Designing a minibinder for a LUD domain-containing protein

The target was a LUD domain-containing protein from Gluconobacter. Its binding site combined a beta strand open to backbone pairing, a patch of aromatic and aliphatic side chains, and neighbouring loops offering polar contacts.

Target sequence: MSGSREAILDTIRKNHVQGDRARPTVPLFDQAAPADLKALFQKSLERMGGKMLTPDAADPMAPVRQAIVKPGPVLSCVPEFQGDMQITPQTKPTDIAPVEYAVLRAAFGVAETGSLCFTEKQLLVNTTGFLPQHLVILLDPAQIVFNLHNAYQRPEWTQAHYAVFQSGPSATADIEGVLVHGAQGVRSLSVLFHPAS

Starting minibinder, 88 residues: GAIIFLMWFKNGREEVEALSEEDLIKLPGPFENPDAFEPVEADVEIEDGLITVTVEDPDGNEHEFIFPAPDPDDEDPSPSQVLIIKQN

Co-folded model of the target and the binder:
């Protein structure tokens, strides 16, 4: 049974690569319904190369600690997790560039694109989302919108002076119908569903 | 007011491009409305492992975005990434 499902998924990926031009999504996209935004977000995130972490009810931050596998400075921008360093008013991009892991909270998620919205309130310094090698993101699953049109109507976006939508890093072969362009993005982006206080 | 930049990382070492109208129509959502964005020229500098992208808006103001440059000794080059950035 499980082997049959994986064979079907492999066929879909082969067919998409072989002849499908600007198709909007995988042809067997089965979680388009708005009421299932959490599941759609996870599927879209993983398709874009991100990783969904498994929650641990007994120790809510254990998945974050377990995601931090490489040695190096850990920057935390969230009160839920203590890192090695924090942002101050004097922090410059060169101070963030050596960071191995940054732990951030997203303002909200976008289910259709698997992307995360950060504003200056979450980033503190605009480059915090770009310069670390790896991102570990807390996302309140109640703060997921369906698409970018809905996202642009959110007050977090409309009221911000600086905001970014950031998708997880993707292998170029998995991006449907999109011309792949890249400089250096983050090496990994992991998401833990975690309600905001 | 606010300016929305769409950054599409094309090549992890050699260049960063501001989005063209052609690139916009290949992405879902507002990316499919090319009238929402105008292509801009960007100056790219690489120094100390960082790529600095400088973009001038129509009002003559400069905007600076800083990304990691690829490490030539890295065995696992960075994948592509798409960013939508709002800046006032």

At the outset, the binder's last strand ran alongside target Tyr162 to Ser167, while other binder strands met target Phe130, Leu131 and the loop around Ala183. All structures and binding effects described here were computed, not measured. Each mutant was made from the parent sequence, meaning the best design up to that point, and compared with it.

1. With Ile84Gln applied, predicted binding to the target was reduced. Ile84, in the binder's last strand, had both paired its backbone with target Phe165 and packed against that residue. The mutant could not be placed reliably on the target. Glutamine can make the same backbone bond, so the likelier problem was a polar amide on a hydrophobic surface. Ile84 was kept.

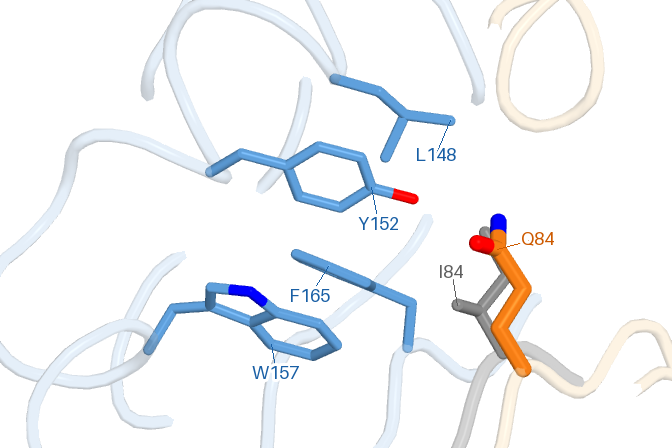
Ile84Gln is laid onto the parent's pose, with the old side chain gray, the new one orange, and target Leu148, Tyr152, Trp157 and Phe165 blue. Throughout, dashed lines are the polar contacts of just the one model drawn; a bond that most other predictions lack is treated as absent in the text.

2. The Phe9Met form was predicted to perform worse against the target than the parent sequence. From the binder's first strand, Phe9 had rested on target Ala183, Gln184 and Gly185, whereas methionine left the binding arrangement uncertain. A flat, rigid ring probably covered this loop better than a flexible chain could, although both are hydrophobic. The mutation was dropped.

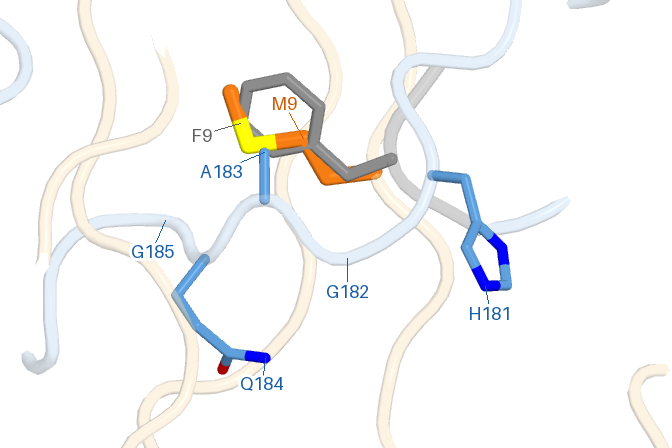
Phe9Met is shown beside the target loop from His181 to Gly185.

3. It seemed from the model that the variant combining Ala69Met, Ile84Leu and Ile85Leu bound less strongly than the parent sequence. Binder loop residue Ala69 had only grazed target Gln184, while Ile84 had lain against target Phe165 and Ile85 against Tyr162 and Val164. No dependable complex emerged. Leucine lacks the beta branching that suits isoleucine to strands, which may have mattered, but the three effects could not be separated. None of these mutations was retained.

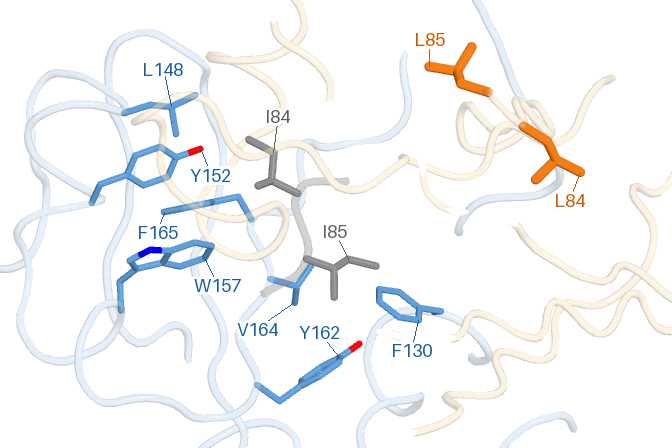
Ile84Leu and Ile85Leu are overlaid on the parent's pose near target Tyr162, Val164 and Phe165.

4. The model indicated that Trp8Phe weakened the interface. Trp8, in the binder's first strand, had packed against target Leu179, and the mutant's position on the target was unresolved. Phenylalanine kept an aromatic ring while changing its size and shape, but the old contact alone did not explain the loss. The parent sequence stayed unchanged.

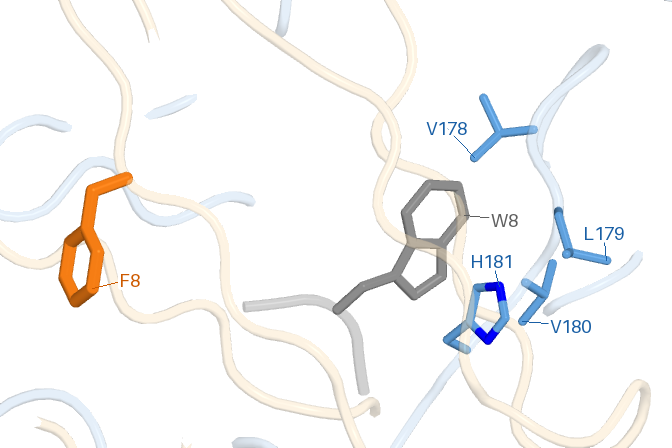
Trp8Phe is laid onto the parent's pose beside target Val178, Leu179, Val180 and His181.

5. The computed outcome of Lys26Ser was no real change in binding. Neither residue made a lasting target contact from this position in the binder's first helix, which probably explains why the charge was dispensable. The binder shifted and its Val82 gained a backbone hydrogen bond with target Ser167, without evident benefit. Lys26 remained.

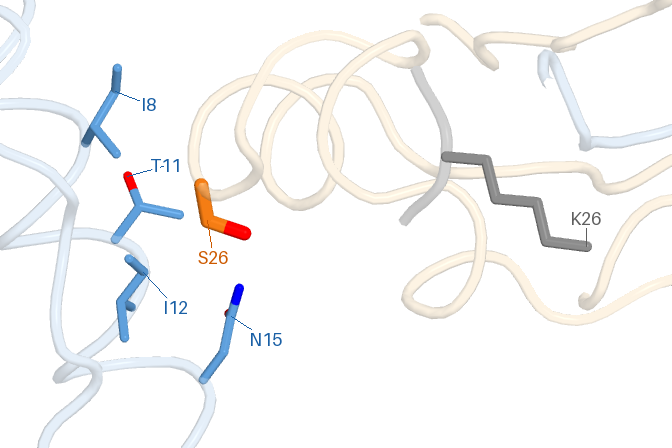
Lys26Ser is shown with the old binder laid onto the new pose, along with target Ile8, Thr11, Ile12 and Asn15.

6. Engineered into the parent sequence, Ile85Lys loosened predicted binding. Ile85 had packed from the binder's last strand against target Tyr162 and Val164, and the lysine mutant had no trustworthy placement. Bringing a charged amine onto that largely nonpolar surface would probably strip water from it with little compensation. Isoleucine was kept.

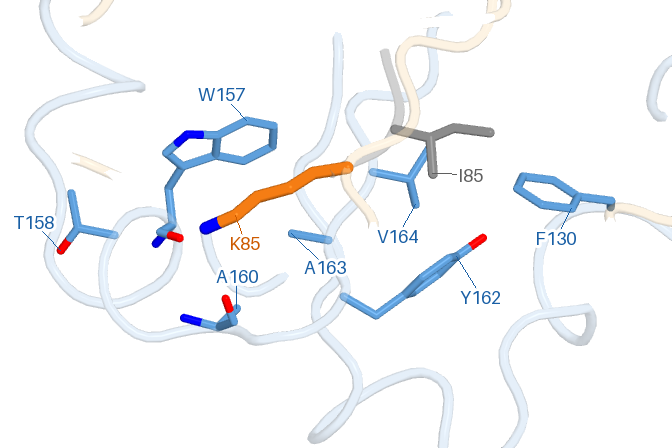
Ile85Lys is overlaid on the parent's pose among target Phe130, Trp157, Tyr162 and Val164.

7. With Ile51Ala applied, binding was predicted to be enhanced. This position in the binder's fourth strand touched target Ala183 both before and after. The binder shifted, however, bringing its Val44 against target Gly182 and its Val82 into a backbone hydrogen bond with target Ser167. The smaller side chain may have let the binder settle more comfortably against the loop. This mutant became the parent sequence.

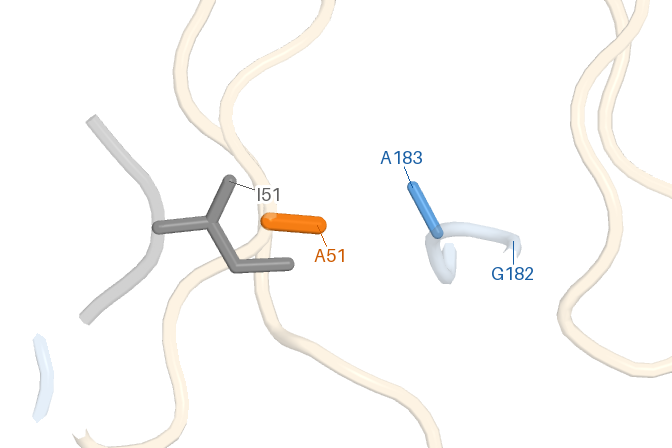
Ile51Ala is shown next to target Gly182 and Ala183.

8. The Lys10His form performed on a par with the parent sequence in the model. In the binder's first strand, lysine had just brushed target Glu176, and histidine was similarly marginal at Leu179. As the pose moved, binder Pro68 gained packing with target Phe130 and binder Gln81 with target Gln166, while binder Ser78 lost its hydrogen bond to the backbone of target Gly185. These changes may have offset one another, and the mutation was not adopted.

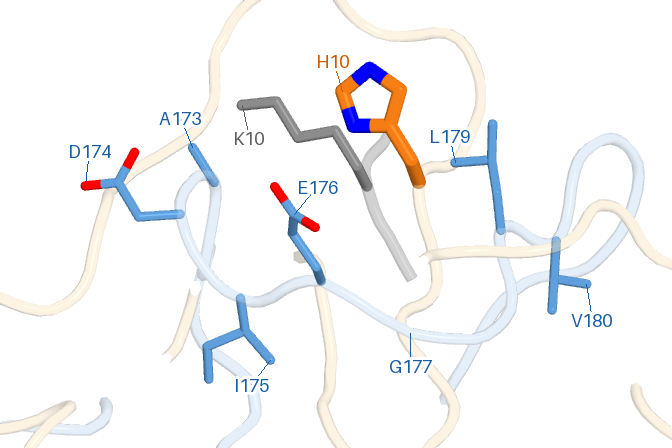
Lys10His is shown near target Asp174, Ile175, Glu176 and Leu179.

9. The Val44Thr variant seemed, by prediction, to bind about as strongly as the parent sequence. Valine in the binder's third strand had packed against target Gly182, which threonine hardly reached. The binder also moved, setting its Gln81 against target Gln166. Threonine resembles valine in size and branching, perhaps explaining why its hydroxyl was tolerated. Val44 stayed.

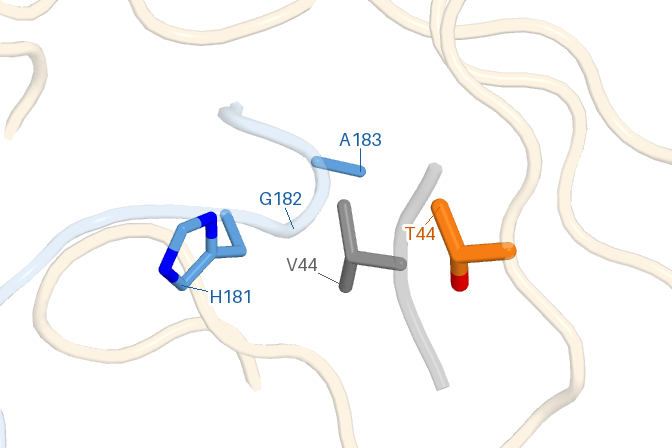
Val44Thr is shown beside target His181, Gly182 and Ala183.

10. According to the model, Glu17Arg strengthened the interface. Glutamate in the binder's second strand had made no consistent target contact, and arginine only skimmed target Ile175. Elsewhere, binder Glu14 gained a hydrogen bond to the backbone of target Ala183 and binder Glu21 gained one to target Trp157, while binder Pro70 lost its packing with Ala183. Arginine formed no salt bridge with the target, so the benefit of reversing the charge was plausibly indirect. Glu17Arg joined Ile51Ala in the parent sequence.

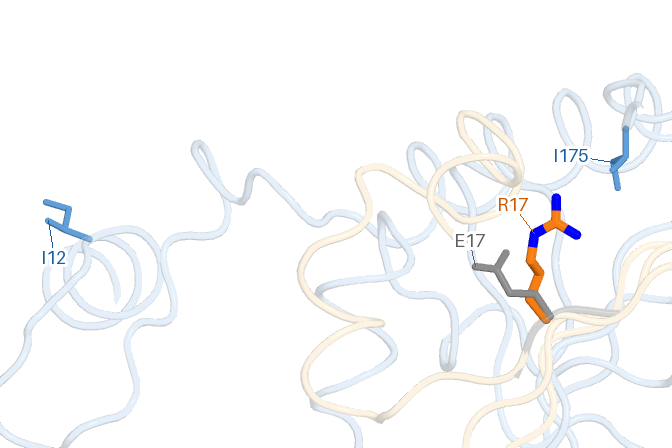
Glu17Arg is shown with target Ile12 and Ile175.

11. The predicted outcome of Gly12Ala, Ile25Leu and Ser80Gln together was a loss of binding. Binder loop position 12 remained at the fringe near target His181, and loop position 80 kept its backbone bond with target Ser170. In the binder's helix, position 25 exchanged a backbone hydrogen bond to target His149 for packing against Tyr152, and binder Leu27 also lost its backbone bond to His149. Those lost bonds could have contributed, but no single mutation could be blamed. All three were discarded.

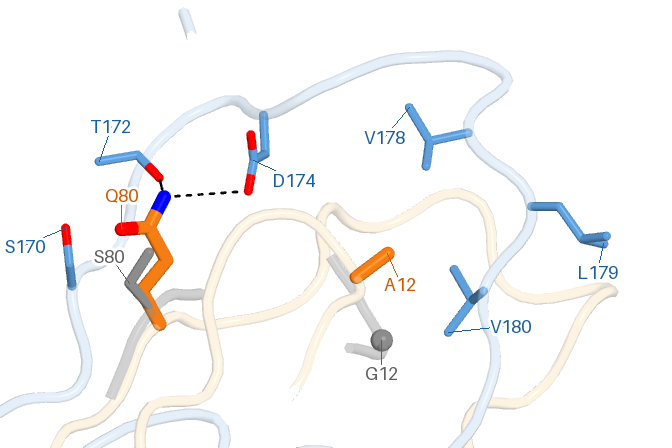
Ser80Gln and Gly12Ala are shown with the old binder laid onto the new pose, near target Ser170, Asp174 and Val180.

12. Introduced into the parent sequence, Phe67Trp loosened modelled binding. Phe67, in the binder's fifth strand, had contacted both target Phe130 and Ala183, whereas tryptophan retained only Phe130. Binder Glu14 lost its packing with target His181 and its bond to the Ala183 backbone, and binder Pro30 parted from target Leu148, although binder Gln81 gained contact with target Gly185. The larger ring probably fitted poorly between Phe130 and the loop. Phe67 was retained.

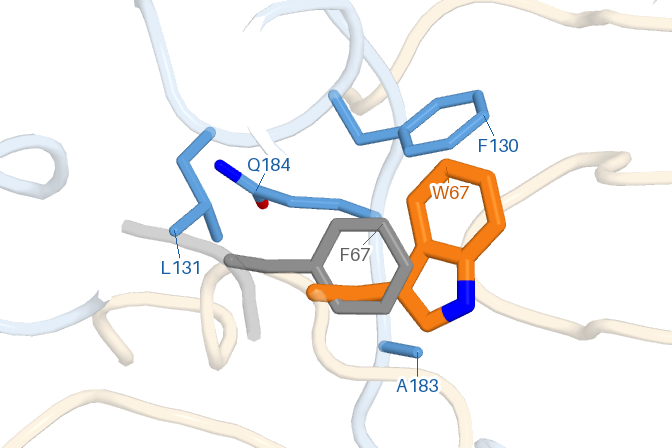
Phe67Trp is shown among target Phe130, Leu131, Ala183 and Gln184.

13. With Trp8Ile, Gly29Ser and Pro70Ala applied, predicted binding was greatly enhanced. Binder Trp8 had by then been resting on target Ile175, but isoleucine made no stable target contact, and neither did loop position 29 in either form. Binder Pro70 had packed against target Gly182, while alanine formed a backbone hydrogen bond with it and packed against Gln184. Unlike proline, alanine has a backbone NH and allows a loop more freedom, a plausible explanation that was never tested alone. In the shifted pose, binder Phe31 met target Ser115 and Phe165, and binder Gln81 bonded to the backbone of target Ser167. Binder Glu14, Leu50 and Val82 lost contacts with target His181, Thr94 and the Ser167 backbone, respectively. All three mutations entered the parent sequence.

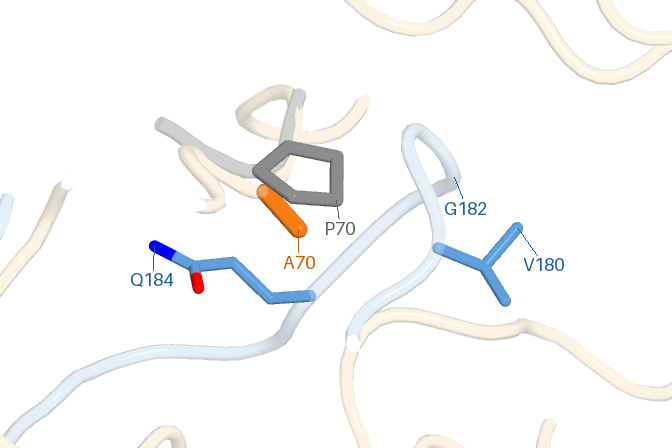
Pro70Ala is shown with the old binder laid onto the new pose, beside target Val180, Gly182 and Gln184.

14. The Ser80Gly form was computed to perform about as well as the parent sequence. This binder loop position gave up its backbone bond with target Ser170 and only lightly touched Pro169 and Val186. As the binder moved, its Leu50 met target Thr94, and its Asp76 gained a salt bridge with target Lys70 and a backbone hydrogen bond to Arg187. Binder Gln81 lost its packing with target Pro169. Gains and losses apparently balanced, and Ser80 was kept.

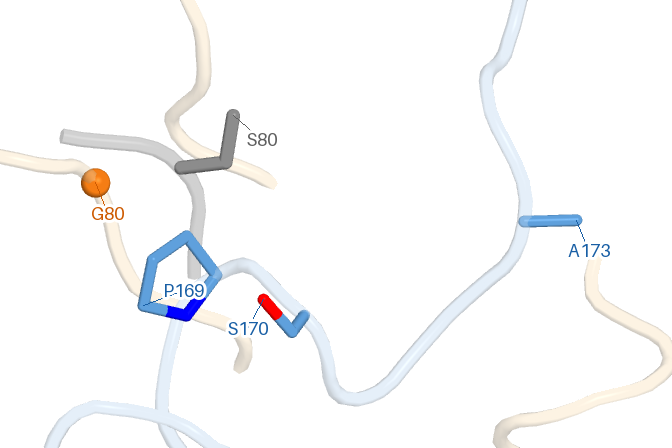
Ser80Gly is shown near target Pro169, Ser170 and Ala173.

15. It seemed from the prediction that the Leu50Lys variant bound far less strongly than the parent sequence. Leu50, in the binder's fourth strand, had packed against target Leu131, and with lysine no convincing bound arrangement was found. Replacing a hydrophobic partner with a charged group probably disrupted this patch. The mutation was rejected.

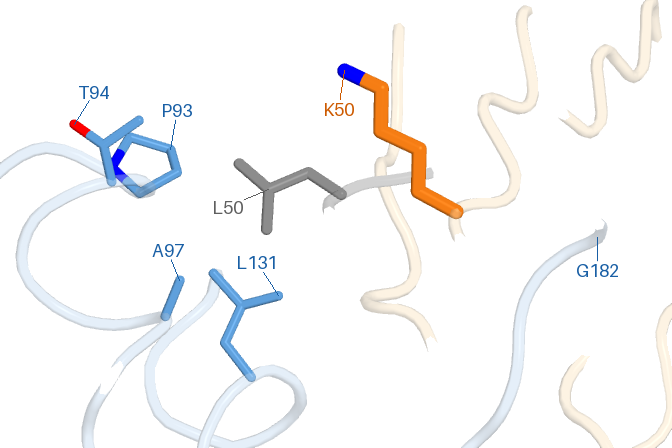
Leu50Lys is laid onto the parent's pose near target Pro93, Thr94, Ala97 and Leu131.

The best design overall was mutant 13, carrying Trp8Ile, Glu17Arg, Gly29Ser, Ile51Ala and Pro70Ala. Its predicted binding was far better than that of the starting design, and its interface was modelled with confidence.

Final sequence: GAIIFLMIFKNGREEVRALSEEDLIKLPSPFENPDAFEPVEADVEIEDGLATVTVEDPDGNEHEFIFPAADPDDEDPSPSQVLIIKQN

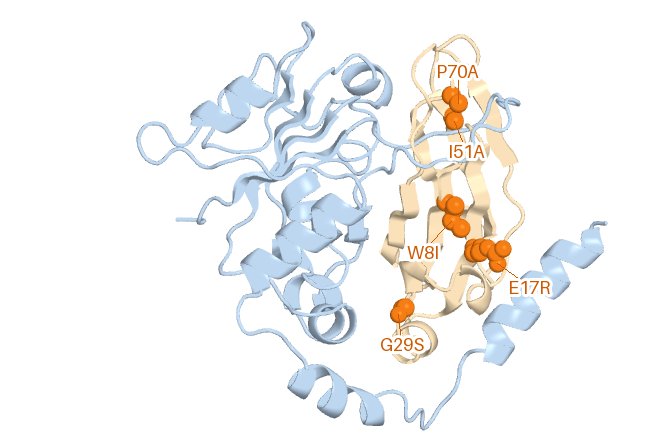
The whole final complex is shown with the target pale blue, the binder pale orange, and side chains that differ from the start as orange spheres.

The predictions favored a binder that paired its last strand with the target's strand and supported that pairing with hydrophobic side chains: Ile84 against target Phe165, and Ile85 against target Phe130, Tyr162 and Val164. They also favored an aliphatic residue at binder position 50 against target Leu131, and phenylalanine at positions 9 and 67 beside the target's Ala183 loop. Polar contacts accompanied this core, including binder Glu21 with target Trp157 and binder Asp74 with target Arg187, though neither was tested directly.

Near target Gly182 to Gln184, the predictions preferred a small side chain at binder position 51, and alanine at position 70 as part of a combined change. Arginine was preferred to glutamate at position 17 despite little direct contact, while positions 10, 26, 44 and 80 tolerated the single mutations tried. The changes to avoid, on these predictions, were polar or charged residues at binder positions 50, 84 and 85, a flexible chain in place of the ring at position 9, and a larger ring at position 67.